Side-chain swaps in a minibinder against a DUF1748-domain-containing protein

The starting design was an 87-residue minibinder that laid two helices against a largely helical, hydrophobic surface of its target, a DUF1748-domain-containing protein from Agaricomycetes incertae sedis. All structures and binding effects here were computed, not measured, and may be mistaken.

Target sequence: MLGTLIHWGIDAVLLSAFLAGIRRTTGLTPKLSDVPNKDVRQLLRSYLEFGEYIFDFAVVIFGRSTSFERRS

Starting design: HHHMSRSELKRFVRDIANYAKPKLRLIVRGAVRYGRDTIVAADAAPESEMSEAEKRETKRDGRALIQASYDTGDFIADMLDAMEAAV

Backbone model:
Amino acid sequence: MLGTLIHWGIDAVLLSAFLAGIRRTTGLTPKLSDVPNKDVRQLLRSYLEFGEYIFDFAVVIFGRSTSFERRS
Amino acid sequence: HHHMSRSELKRFVRDIANYAKPKLRLIVRGAVRYGRDTIVAADAAPESEMSEAEKRETKRDGRALIQASYDTGDFIADMLDAMEAAV
Repeated sequence: MLGTLIHWGIDAVLLSAFLAGIRRTTGLTPKLSDVPNKDVRQLLRSYLEFGEYIFDFAVVIFGRSTSFERRS
Repeated sequence: HHHMSRSELKRFVRDIANYAKPKLRLIVRGAVRYGRDTIVAADAAPESEMSEAEKRETKRDGRALIQASYDTGDFIADMLDAMEAAV
């Protein structure tokens, strides 16, 4: 049970970060306007924003480490 | 401060990476397949429905999506490797 929750969490993070990378490279993002339920649409929006934060955090961490100390 | 031993932390991070990498590959393959299917559809469309210029643009976009999928997958895989190295 606990391992299953961790795996679902990893899956969610991977997918959201991947979609963020796709949007940054191509401009493509899932079309949320086709989702009729406002609550589901907002949840999906928040999920995509989470992926953007994860991706940006990773870029900053690697950028700082690479730029700041190429050698840590 | 950590409540886990160093060896327990290293194993945990390794287990996460070992789980995540195959999942990442599945995500990448799915996105690549979508891009390829888009290109195939453009090739198959009659010129009365999709002009030669539209076909070129659609195939360019599909190839860009495929490349971005590989690039993003590689970036995330490198992140997973860096996590393992840091512990």

On binder helix 1, I16, A20, I27, V28 and A31 covered target I10, L14, L15 and F18, while binder Y19 and K23 made polar contacts with target D11. Helix 2 ran from target I22 and T25, past F18, to a patch formed by F55, A58, V59 and F62. Each step applied its swaps to the binder, always starting from the running best.

1. A20→V and A82→K replaced a helix 1 alanine against target L14 and a helix 2 alanine against target F62. Predicted affinity decreased, and both swaps were dropped. V20 still met L14, but K82 only grazed F62, and packing shifted elsewhere, with gains at target L14 and losses at A17 and F18. Either added bulk or added charge may have unsettled the fit.

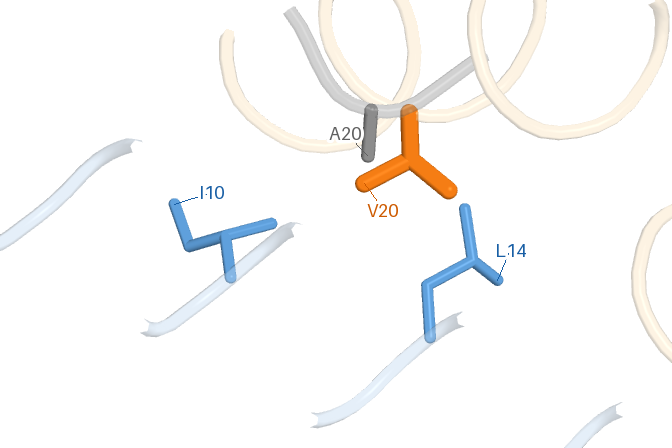
A20→V beside target I10 and L14, with the old side chain gray, the new one orange and target residues blue. In every panel, a dashed line is a polar contact in that particular model; the text follows the consensus of the predictions, so the two can differ.

2. I76→L and M79→A altered helix 2, where I76 lay on target A17 and F18, and M79 on target A58 and F62. The pair was predicted to be helpful and became the running best. L76 kept the old contacts and, in this model, reached target F55, whereas A79 only brushed A58, I61 and F62. Leucine's shape may have fitted better, but neither swap could be credited alone.

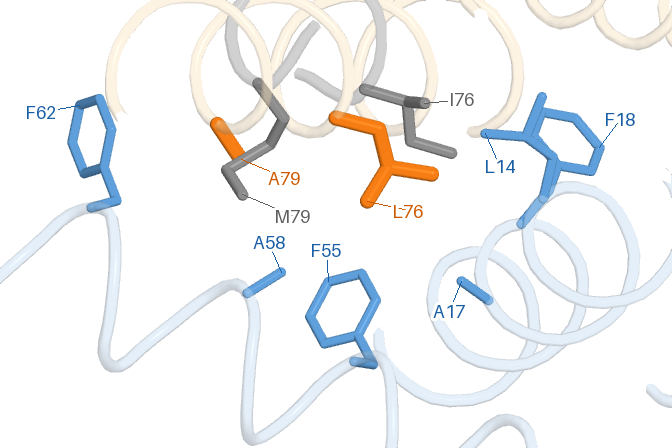
I76→L and M79→A among target A17, F18, F55, A58 and F62.

3. A79→V changed the new alanine, which scarcely reached target A58, I61 and F62. Predicted affinity increased, and V79 joined L76 in the running best. Valine rested against all three residues, suggesting that its compact, branched side chain filled hydrophobic space that alanine had left open.

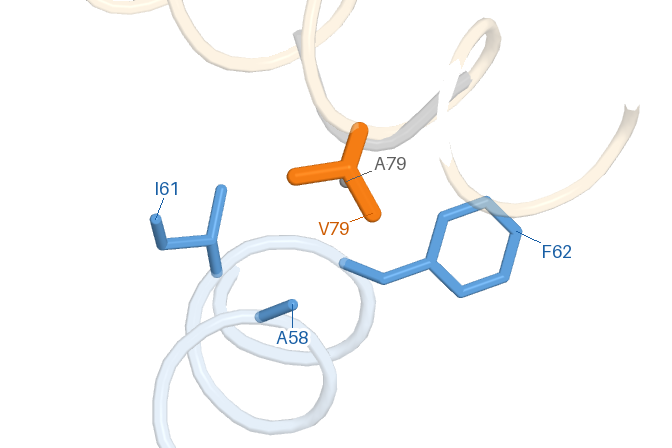
A79→V facing target A58, I61 and F62.

4. K23→V replaced the helix 1 lysine salt-bridged to target D11, and T72→V a helix 2 threonine on target F18 and G21. The design ranked about the same and was not kept. V23 lay against target D11 and L14 without the bridge, and V72 added target I22. New nonpolar contact may have offset the lost charge pair, or the bridge may have contributed little.

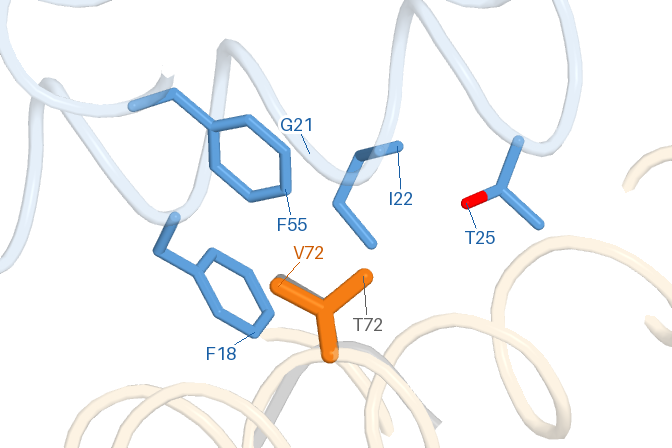
T72→V near target F18, G21 and I22.

5. D61→W and T72→R changed helix 2 residues that touched the target at loop residue L28 and at F18 and G21, respectively. The result was expected to be a weaker binder and was set aside. W61 stayed on L28, while R72 kept G21 but exchanged F18 for target F55. A long, charged side chain probably suited this nonpolar site poorly, although the tryptophan could also have mattered.

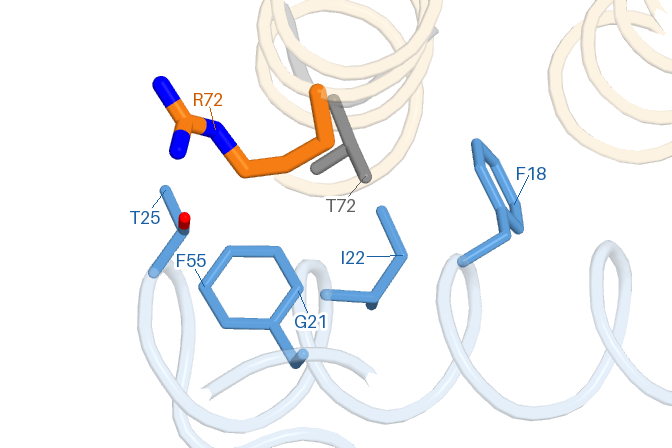
T72→R with target F18, G21 and F55.

6. F75→I replaced the helix 2 ring that spanned target F55, A58, V59 and F62. Predicted affinity decreased sharply, and F75 stayed. Isoleucine reached only F55, and binder V79 and M83 both lost contact with target I61. The broad ring appeared both to cover the patch and to help seat the following turns of the helix.

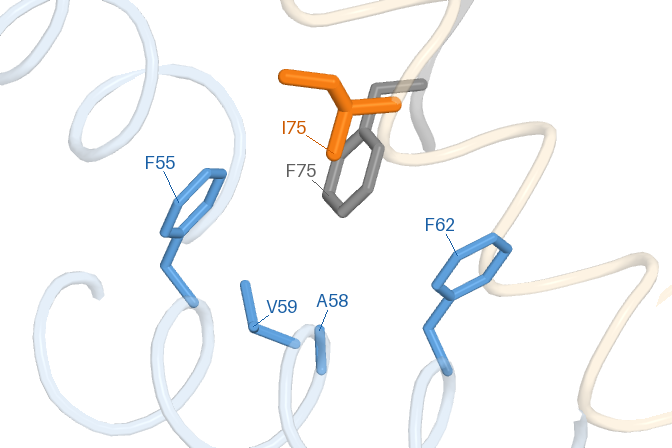
F75→I against target F55, A58, V59 and F62.

7. D61→N and A68→Y were made on helix 2, where D61 touched target L28 and A68 touched target T25. This design ranked far worse and was discarded. N61 retained L28, and Y68 met target T26 as well as T25. The contacts alone did not explain the drop, though tyrosine may have been too bulky for an alanine's place.

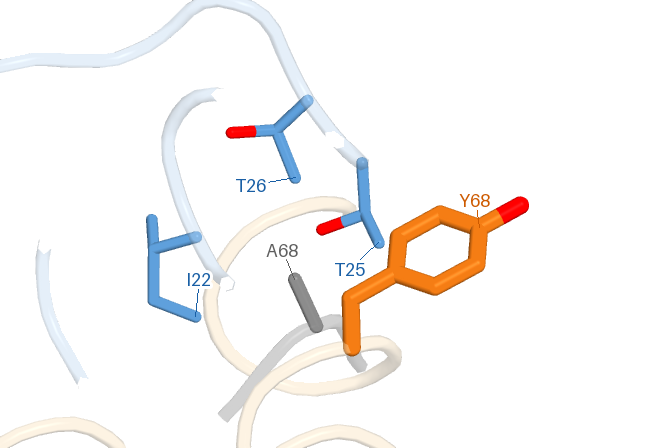
A68→Y beside target I22, T25 and T26.

8. D61→E lengthened the acidic side chain next to target L28. The swap was predicted to be harmless but offered no clear gain, so D61 remained. Glutamate made the same contact, suggesting that this end of the interface had room for a little extra length.

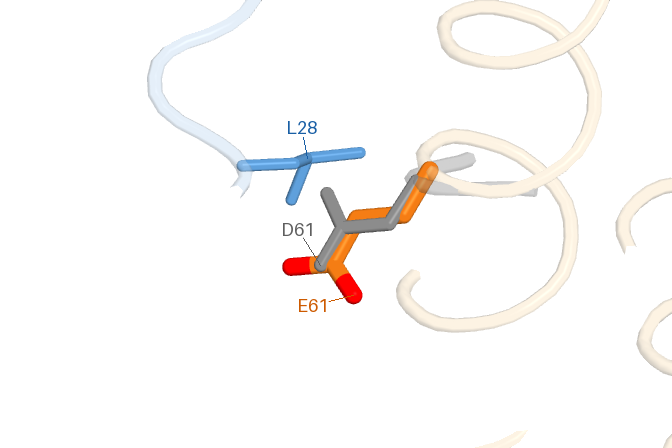
D61→E next to target L28.

9. F75→L returned to the ring lying across target F55, A58, V59 and F62. It was expected to reduce affinity and was not adopted. Like isoleucine, leucine held only F55, and binder V79 and M83 again parted from target I61. The penalty was smaller than in step 6, but hydrophobicity apparently could not replace the ring's reach.

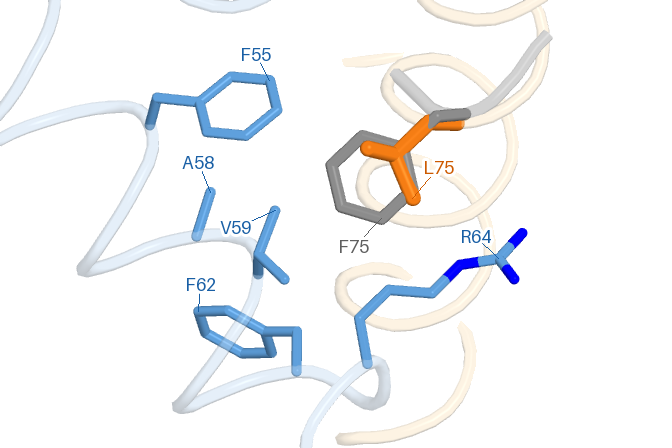
F75→L with target F55, A58, V59 and F62.

10. K23→Q and L76→E replaced the salt-bridge partner of target D11 and the leucine on target A17 and F18. Predicted affinity was essentially unchanged, and the running best stood. Q23 made only glancing contact with target D11 and L14, while E76 kept leucine's neighbors and hydrogen-bonded to the F18 backbone. That bond may have helped offset the cost of placing an acid on a nonpolar surface.

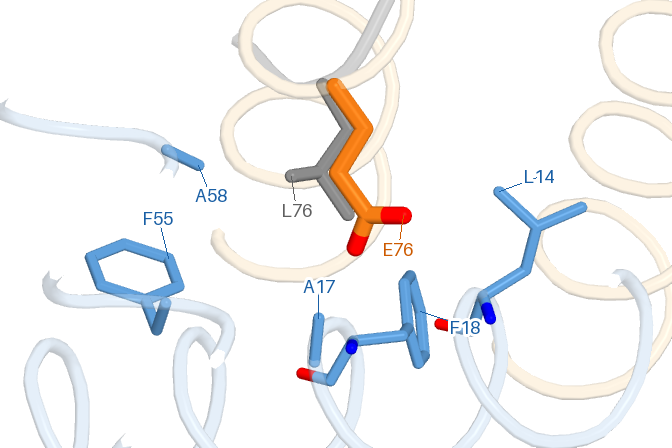
L76→E near target L14, A17 and F18.

11. D78→N removed the charge from a helix 2 residue lying against target F62. The design ranked level with the running best and was not carried forward. N78 still touched F62, and binder I16 gained a contact with target L2. The charge at this position seemed to matter little.

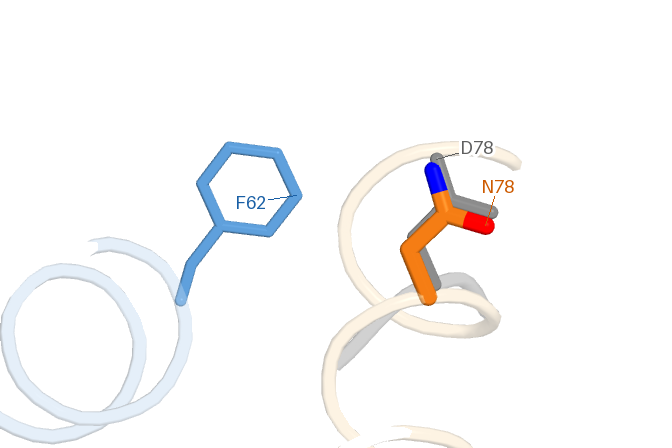
D78→N beside target F62.

12. Y19→H and V79→Y changed both helices. Y19 had rested on target H7, I10 and D11, hydrogen-bonding to the last, and V79 on target A58, I61 and F62. The pair was predicted to be very harmful and was dropped. H19 kept the hydrogen bond but packed only against H7 and I10. Y79 retained valine's partners, while binder M83 lost target I61. Reduced coverage at position 19, crowding at 79, or both could have been responsible.

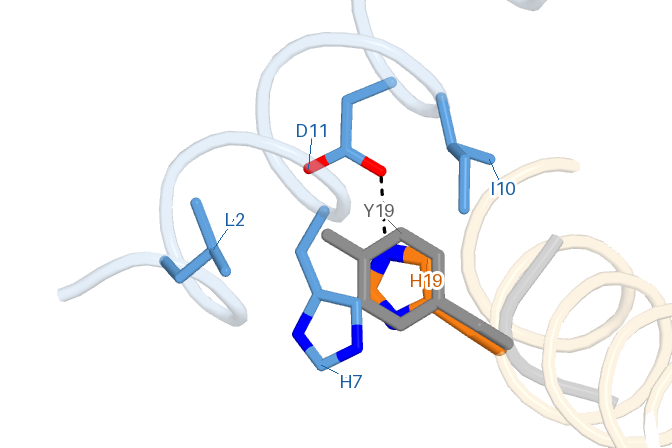
Y19→H among target H7, I10 and D11.

13. I16→R and A20→M altered successive turns of helix 1, which touched target I10 and L14, respectively. The design was expected to be a much weaker binder, and neither swap was kept. R16 hardly reached I10, whereas M20 covered both I10 and L14. Trading a hydrophobic contact for a charge was a plausible cause, though methionine's bulk could not be excluded.

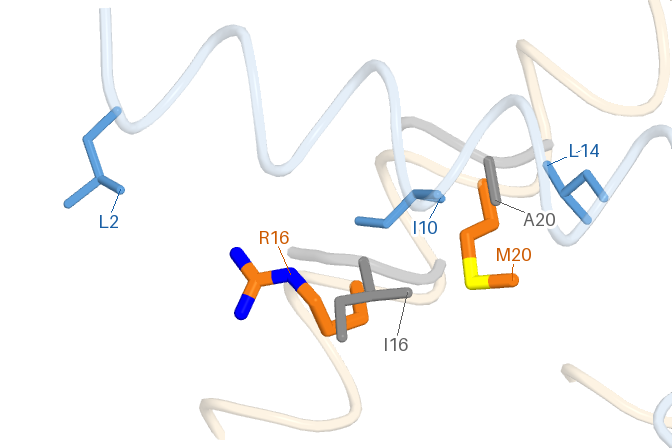
I16→R and A20→M with target L2, I10 and L14.

14. L65→R replaced the helix 2 leucine resting on target I22. It ranked worse, so L65 was retained. Arginine left I22 and lay against target L28 instead, probably giving up a useful pairing of two aliphatic side chains.

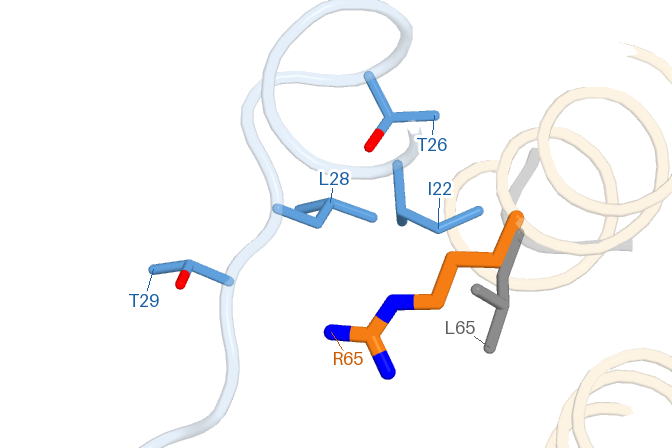
L65→R near target I22, T26 and L28.

15. Y19→Q and S69→L replaced the tyrosine on target H7, I10 and D11 and a helix 2 serine on target F18. Together they were expected to reduce affinity greatly and were rejected. The binder could not be placed reliably, so no new contacts could be read. Loss of the ring or crowding near F18 remained conjectures.

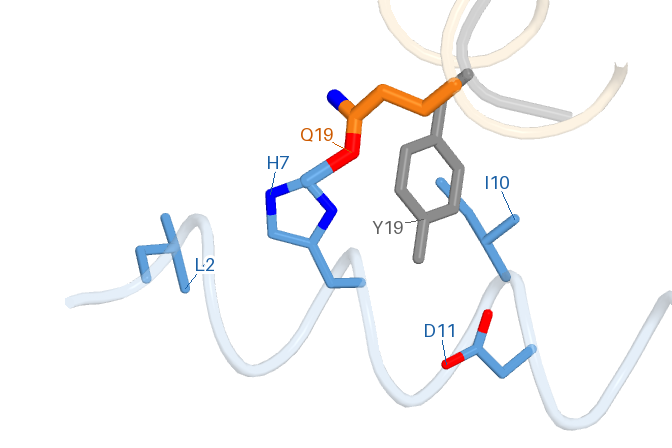
Y19→Q with target H7, I10 and D11.

16. F75→Y and V79→L changed the ring on target F55, A58, V59 and F62 and the valine on target A58, I61 and F62. Predicted affinity decreased steeply, leaving the running best unchanged. Y75 hydrogen-bonded to the V59 backbone but packed only against F55. L79 kept A58 and F62, and neither it nor binder M83 held target I61. The pattern resembled the other F75 swaps, hinting that the hydroxyl displaced the ring, although leucine may have contributed.

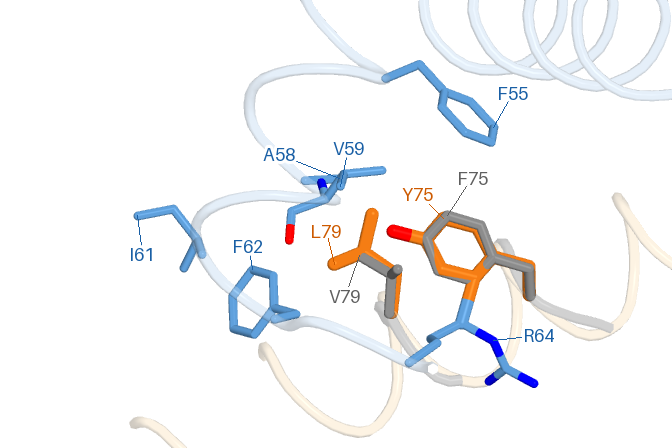
F75→Y and V79→L against target F55, A58, V59, I61 and F62.

The best design overall came from step 3. It differed from the start by I76→L and M79→V, ranked far better, and had a confidently predicted interface.

Final design: HHHMSRSELKRFVRDIANYAKPKLRLIVRGAVRYGRDTIVAADAAPESEMSEAEKRETKRDGRALIQASYDTGDFLADVLDAMEAAV

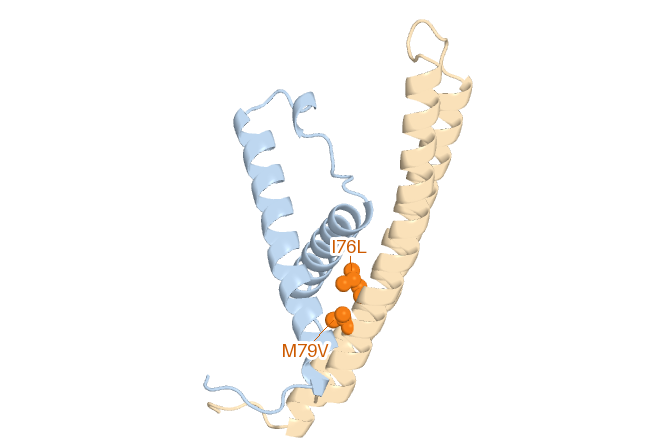
The final complex, with the target pale blue, the binder pale orange and side chains that differ from the start as orange spheres.

The predictions favored a binder that covered this target's hydrophobic surface with closely fitting side chains. On helix 2, that meant phenylalanine at 75 across target F55, A58, V59 and F62, valine rather than alanine at 79 against target I61 and its neighbors, and leucine at 65 on target I22. Leucine at 76, on target A17 and F18, belonged to the best design but was never tested alone. On helix 1, paired swaps suggested keeping a hydrophobic residue at 16, a small one at 20, and tyrosine at 19 beside target D11. Binder I27, V28 and A31 met target F18 and were not varied.

Conservative changes at binder 61 and 78 were tolerated when made singly, as was loss of the K23 salt bridge in two paired swaps. The predictions disfavored aliphatic replacements at 75 and arginine at 65. Less certainly, because other swaps accompanied them, they also argued against tyrosine at 75, arginine at 16 or 72, lysine at 82, and larger side chains than the best design's at 20, 68, 69 or 79.